# Substitutions in a minibinder against a SnoaL-like protein

The target is a SnoaL-like domain-containing protein from Hyphomicrobiales.

Target sequence: MRPASLCEVVERARGGDWDHHLQNFLDAFYALDGDITAQGAMIAEDPGFLGDARPDAFLGGVGEHLARRWRLRFIPAWVRHEARYLDTAMFVPDERNLRTYLLCVSPVSFRPWLIFTGPDPLQRARFPYHRGVVRMPLTFPQGPAAAALFEPER

Starting minibinder: DELFSFISRYAVLISNIIAWVSERRYLRGKDSPAARAEDAEIIAQLLEIVLEDLEEYGAENWESLSPEEKRVFLSFRNYIKSIIERYKSLN

All structures and binding effects described here come from computational predictions, not from measurements.

## Arg9Gly, Tyr10Leu and Ser89Ala

Binding-wise, the Arg9Gly, Tyr10Leu and Ser89Ala variant was predicted to be improved. Binder position 10, in helix 1, only grazed the target's Thr100 as either tyrosine or leucine. Positions 9 and 89, in helices 1 and 3, had no lasting hold on the target before or after. The contacts left the gain unexplained, but this candidate became the working design.

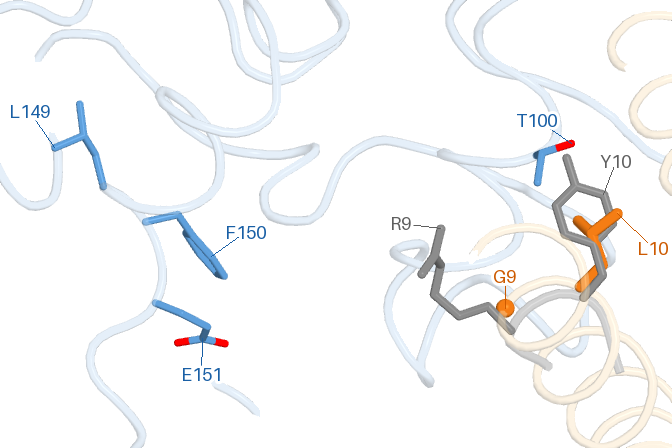
Tyr10Leu and Arg9Gly, with old side chains in gray, new ones in orange, and target residues Thr100, Leu149, Phe150 and Glu151 in blue. The close-ups each come from a single predicted structure, whose polar contacts are dashed; the text goes by what most predictions agree on, which may be fewer bonds.

## Arg24Trp, Leu27Met and Gln45Val

Following Arg24Trp, Leu27Met and Gln45Val, the complex showed severely impaired predicted binding. In the binder's helix 1, Arg24 had rested against target Tyr85, Pro112 and Leu114 while hydrogen-bonding to the backbone of Leu86 and Pro112, and Leu27 had also leaned on Pro112. Gln45, in helix 2, had bonded to the target backbone at Asp87 and Ala89.

The candidate could not be placed reliably on the target and was dropped. Valine's side chain cannot hydrogen-bond and tryptophan lacks arginine's flexible reach, so lost backbone bonds were a plausible cause.

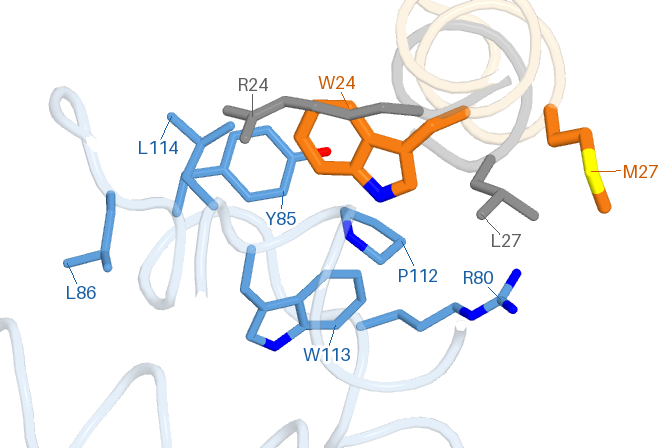
Arg24Trp and Leu27Met beside target Tyr85, Leu86, Pro112 and Leu114.

## Leu13Val, Arg28Ile and Glu56Gln

The predicted effect of Leu13Val, Arg28Ile and Glu56Gln on binding was detrimental. In helix 1, the binder's Leu13 had covered target Leu103 and Cys104, whereas the shorter valine met Thr100 and Leu103. Ile28 kept arginine's contact with target Tyr85 but not its salt bridge to Glu82, and binder Arg24 slipped off Tyr85. Gln56, in helix 2, added just a light touch on target Arg96. Any of these changes might have contributed, and none was kept.

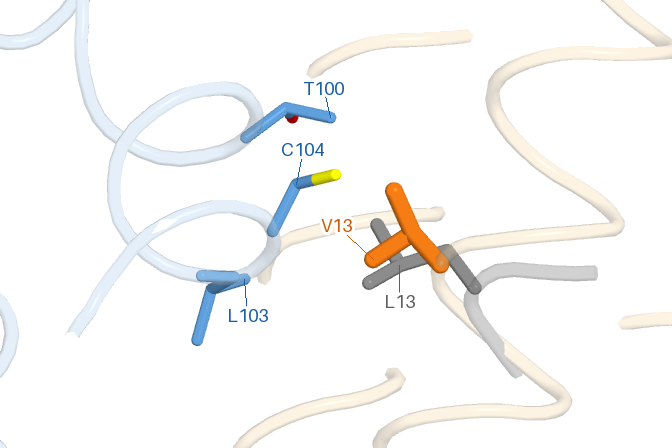
Leu13Val with target Thr100, Leu103 and Cys104.

## Leu13Tyr, Arg24Lys and Glu56Gln

Binding-wise, the Leu13Tyr, Arg24Lys and Glu56Gln variant was predicted to be badly impaired. No trustworthy binding arrangement emerged, so the working design stood. Binder Glu56 had no stable contact to lose, which put more suspicion on the other sites. Tyrosine may have been too bulky for leucine's place against target Leu103 and Cys104. Lysine preserved the charge at position 24 but lacked arginine's guanidinium group, which can donate hydrogen bonds in several directions.

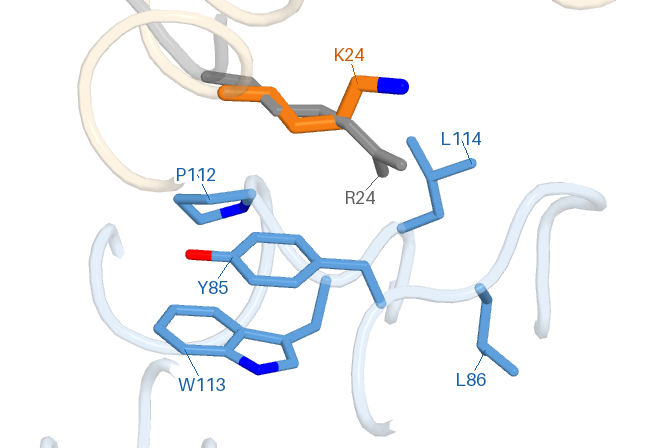
Arg24Lys, laid onto the earlier design's pose, near target Tyr85, Leu86, Pro112 and Leu114.

## Phe6Tyr, Gly9Ala and Asn16Lys

Following Phe6Tyr, Gly9Ala and Asn16Lys, the complex showed improved predicted binding. All three sat in the binder's helix 1. Asn16 had made no consistent contact, but the longer lysine lay against target Phe150, which Ala9 also brushed. Position 6 remained uninvolved. The added packing may have helped, as may alanine's greater preference for helices compared with glycine. All three substitutions entered the working design.

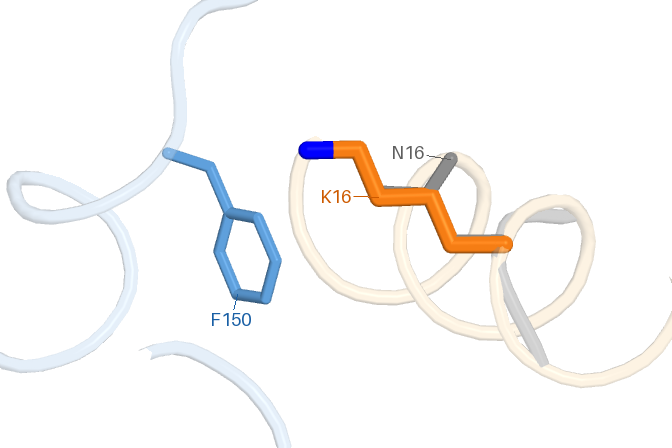
Asn16Lys beside target Phe150, with the old binder laid onto the new pose.

## Glu2Gln and Glu52Asp

The predicted effect of Glu2Gln and Glu52Asp on binding was roughly neutral. Binder position 2 engaged the target in neither form. Glu52, in helix 2, had lain against target Arg96 and formed a salt bridge with it, while aspartate, one carbon shorter, did neither. This suggested that the bridge was dispensable here. The working design stayed as it was.

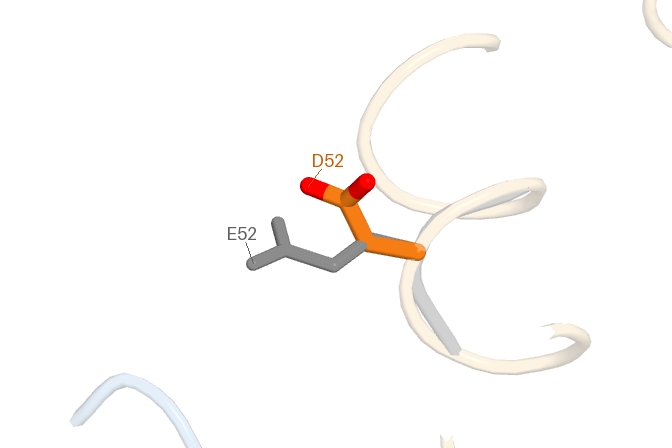
Glu52Asp, with the old binder laid onto the new pose and no target residue close enough to draw.

## Arg24Phe and Tyr57Val

Binding-wise, the Arg24Phe and Tyr57Val variant was predicted to be impaired. The binder's Phe24 retained contact with target Pro112 but gave up Tyr85, Leu114 and the hydrogen bond to the Leu86 backbone. The binder shifted: its Trp20 left target Leu103 and its Arg28 left Glu82, although its Gln45 gained a bond to the Asp87 backbone. Position 57, in helix 2, held no contact either way, so losing arginine was the likelier cause. The candidate was set aside.

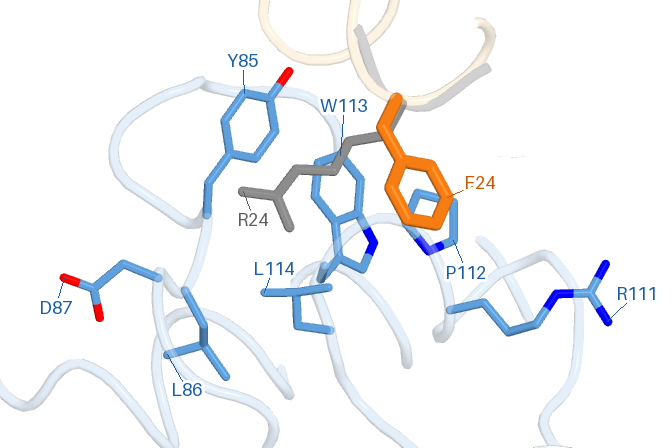
Arg24Phe among target Tyr85, Leu86, Pro112 and Leu114.

## Phe4Ala, Trp20Glu and Leu74Asp

Following Phe4Ala, Trp20Glu and Leu74Asp, the complex showed stronger predicted binding. Trp20, in the binder's helix 1, had spanned target Leu103, Arg111 and Phe116. Glutamate kept only Arg111 but added a salt bridge to it. Binder Lys16 also settled against Arg111 despite their like charges, perhaps helped by the nearby acid, while binder Arg28 lost its bridge to Glu82.

Binder positions 4 and 74 stayed out of the interface, making the new charge pair the most plausible source of the gain. All three substitutions were carried forward.

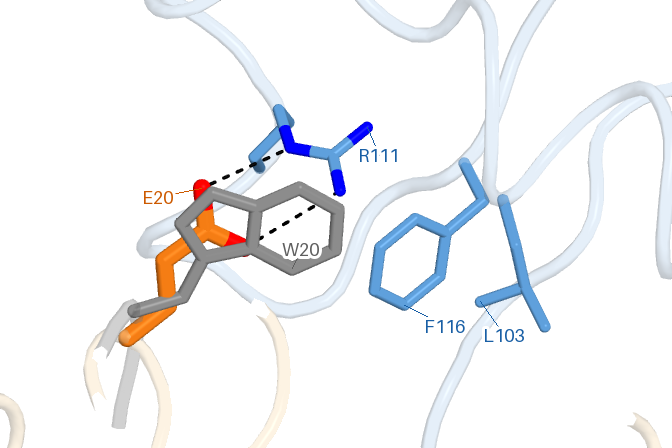
Trp20Glu with target Leu103, Arg111 and Phe116.

## Ala9Gly, Leu27Ser and Ala35Gly

The predicted effect of Ala9Gly, Leu27Ser and Ala35Gly on binding was unfavorable. Binder Ala9 had by now come to rest on target Ala147, but glycine merely skimmed Pro144. Ser27 lost leucine's packing and main-chain hydrogen bond with target Tyr85, and position 35, in helix 2, remained unengaged.

The binder moved, taking its Val12, Leu13 and Lys16 off target Phe150. Its Arg24 and Arg28 recovered earlier contacts, evidently without compensating. The glycines may also have loosened their helices. The candidate was not adopted.

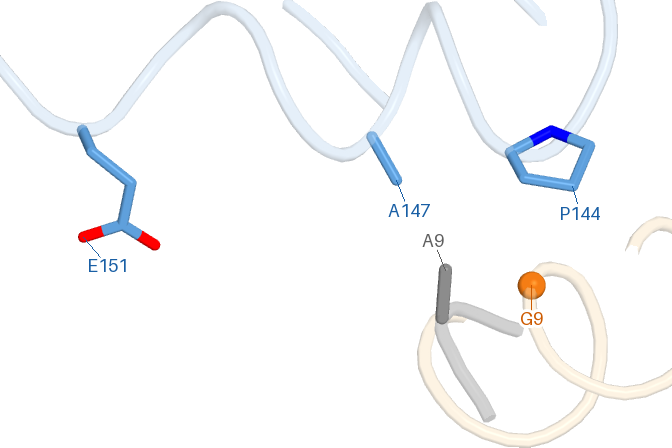
Ala9Gly near target Pro144, Ala147 and Glu151.

## Ile49Gln and Glu52Tyr

Binding-wise, the Ile49Gln and Glu52Tyr variant was predicted to be weaker. In helix 2, the binder's Ile49 had nestled against target Phe91, Arg99 and Leu103. Glutamine lost Phe91 and hydrogen-bonded to the Arg96 backbone. Tyr52 traded the salt bridge for packing on target Arg96 and a hydrogen bond to Asn97. Elsewhere, binder Leu46 reached Leu103, but Asp53 lost its bond to Thr100.

Because losing the Glu52 bridge had been tolerated earlier, placing a polar group in a largely hydrophobic spot seemed the likelier problem. Neither substitution was kept.

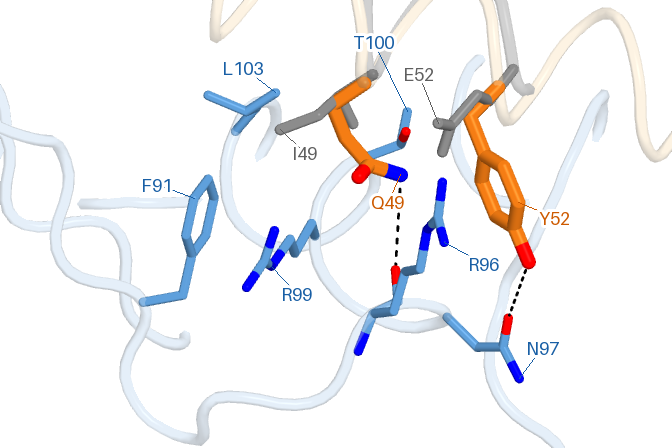
Ile49Gln and Glu52Tyr facing target Phe91, Arg96, Asn97, Arg99 and Leu103.

## Ser5Tyr, Ser8His and Glu20Asn

Following Ser5Tyr, Ser8His and Glu20Asn, the complex showed impaired predicted binding. Binder positions 5 and 8, early in helix 1, never settled on the target. Asn20 still touched target Arg111, but a hydrogen bond replaced the salt bridge, and binder Lys16 stopped packing there. Gains by binder Arg24, Leu27 and Arg28, on Pro112, Trp113 and Glu82 respectively, were not enough. This pointed to the value of a negative charge at position 20, and the working design kept its glutamate.

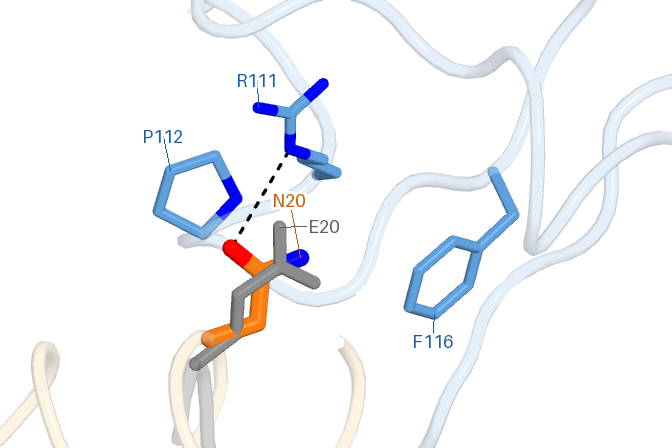
Glu20Asn beside target Arg111, Pro112 and Phe116.

## Glu41Arg and Glu56Asp

The predicted effect of Glu41Arg and Glu56Asp on binding was favorable. Both lay in the binder's helix 2. Glu41 had lacked a regular partner, whereas arginine hydrogen-bonded to the backbone of target Asp87, and a positive charge would also suit that acidic neighbor better. Position 56 only exchanged a faint contact with target Gln142 for one with Arg96. Arg41 was therefore the likelier contributor, and both joined the working design.

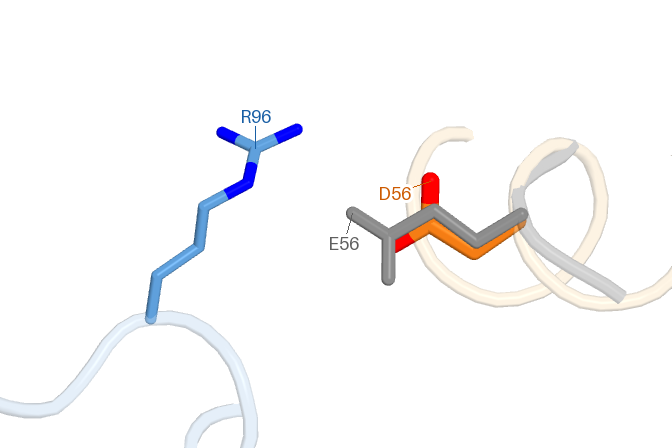
Glu56Asp near target Arg96, with the old binder laid onto the new pose.

## Glu23Tyr, Leu27Val and Arg28Lys

Binding-wise, the Glu23Tyr, Leu27Val and Arg28Lys variant was predicted to be impaired. In the binder's helix 1, Tyr23 just reached target Arg80, where glutamate had made no contact. Val27 exchanged leucine's light touches on Arg80, Tyr85 and Pro112 for packing on Trp113, and Lys28 stayed on Tyr85. Binder Arg24 gained Pro112, while Ile42 lost Asp87. These mixed changes offered no clear explanation, and the candidate was dropped.

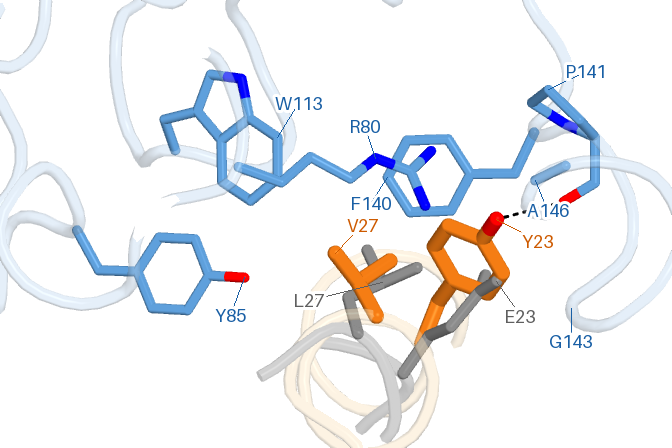
Leu27Val and Glu23Tyr near target Arg80, Tyr85 and Trp113.

## Glu20Tyr, Val21Ile and Arg28His

Following Glu20Tyr, Val21Ile and Arg28His, the complex showed weaker predicted binding. The binder's Tyr20 lay against target Arg111 but could not form a salt bridge. Ile21 still only brushed Leu114, and His28 remained on Tyr85. As the binder shifted, its Lys16 left Arg111 and its Ile42 left Asp87, although Leu13 gained Thr100 and Arg24 gained Pro112. As with asparagine, the missing charge at position 20 was a likely cause. The working design was unchanged.

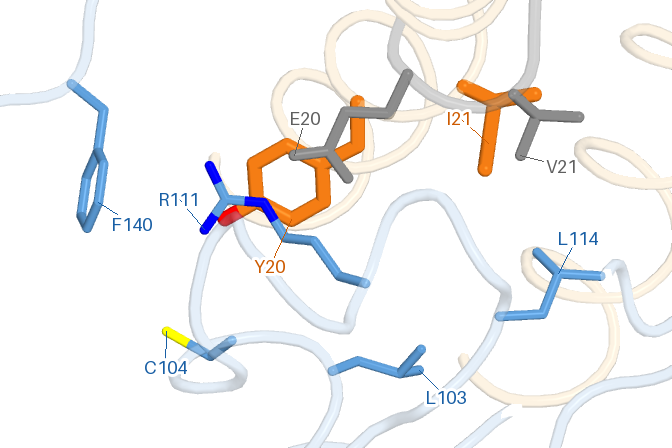
Glu20Tyr and Val21Ile with target Leu103, Arg111 and Leu114.

## Arg28Leu, Lys30Ile and Gln45Leu

The predicted effect of Arg28Leu, Lys30Ile and Gln45Leu on binding was strongly detrimental. The binder's Leu28 left target Tyr85 and scarcely reached Arg80. In the following loop, Ile30 lost lysine's salt bridge to target Glu82. Leu45 grazed target Thr88 and Ala89, where glutamine no longer had a persistent contact, and binder Ile42 lost Asp87. Removing both positive charges near Glu82 probably hurt, and the candidate was discarded.

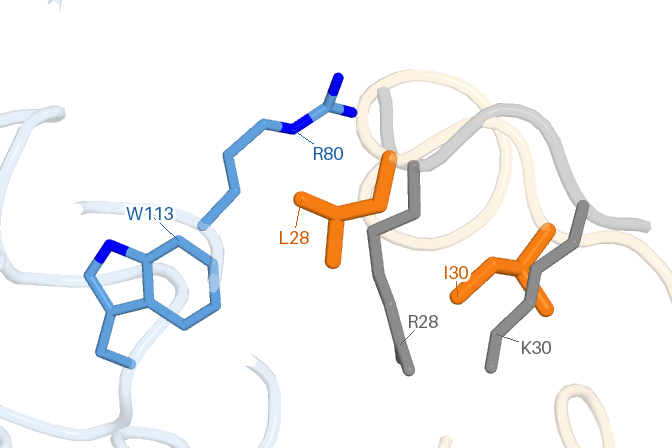
Arg28Leu and Lys30Ile near target Arg80 and Trp113, with the old binder laid onto the new pose.

## The resulting design and the target's preferences

The best design overall was the candidate that introduced Glu41Arg and Glu56Asp. It also carried Phe4Ala, Phe6Tyr, alanine in place of Arg9, Tyr10Leu, Asn16Lys, Trp20Glu, Leu74Asp and Ser89Ala. Its predicted binding was far better than the starting design's, and its interface was modelled with confidence.

Final minibinder: DELASYISALAVLISKIIAEVSERRYLRGKDSPAARAEDARIIAQLLEIVLEDLEDYGAENWESLSPEEKRVFDSFRNYIKSIIERYKALN

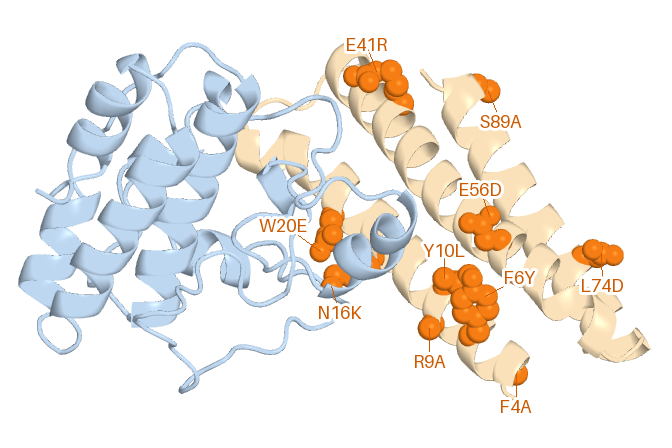
The final complex, with the target in pale blue, the binder in pale orange and side chains that differ from the start as orange spheres.

Because substitutions came in groups, the lessons for individual positions are inferences. The predictions favor aliphatic binder side chains over the target's hydrophobic surface: Leu13 on Leu103 and Cys104, and Ile49 on Phe91, Arg99 and Leu103. Binder Ile42 and Leu46, never varied, covered Leu114 and Phe116.

Around this patch, the predictions favor well-placed charges on the binder: Glu20, flanked by Lys16, against Arg111; Arg24 and Arg41 reaching the backbone of Leu86 and Asp87; Arg28 lying on Tyr85; and Lys30 pairing with Glu82. Binder Asp53 supplied a hydrogen bond to Thr100, while Glu52's bridge to Arg96 appeared optional.

The predictions argue against replacing the binder's Arg24, even with lysine, neutralizing Glu20, resizing Leu13, making position 49 polar, or turning positions 28 and 30 hydrophobic.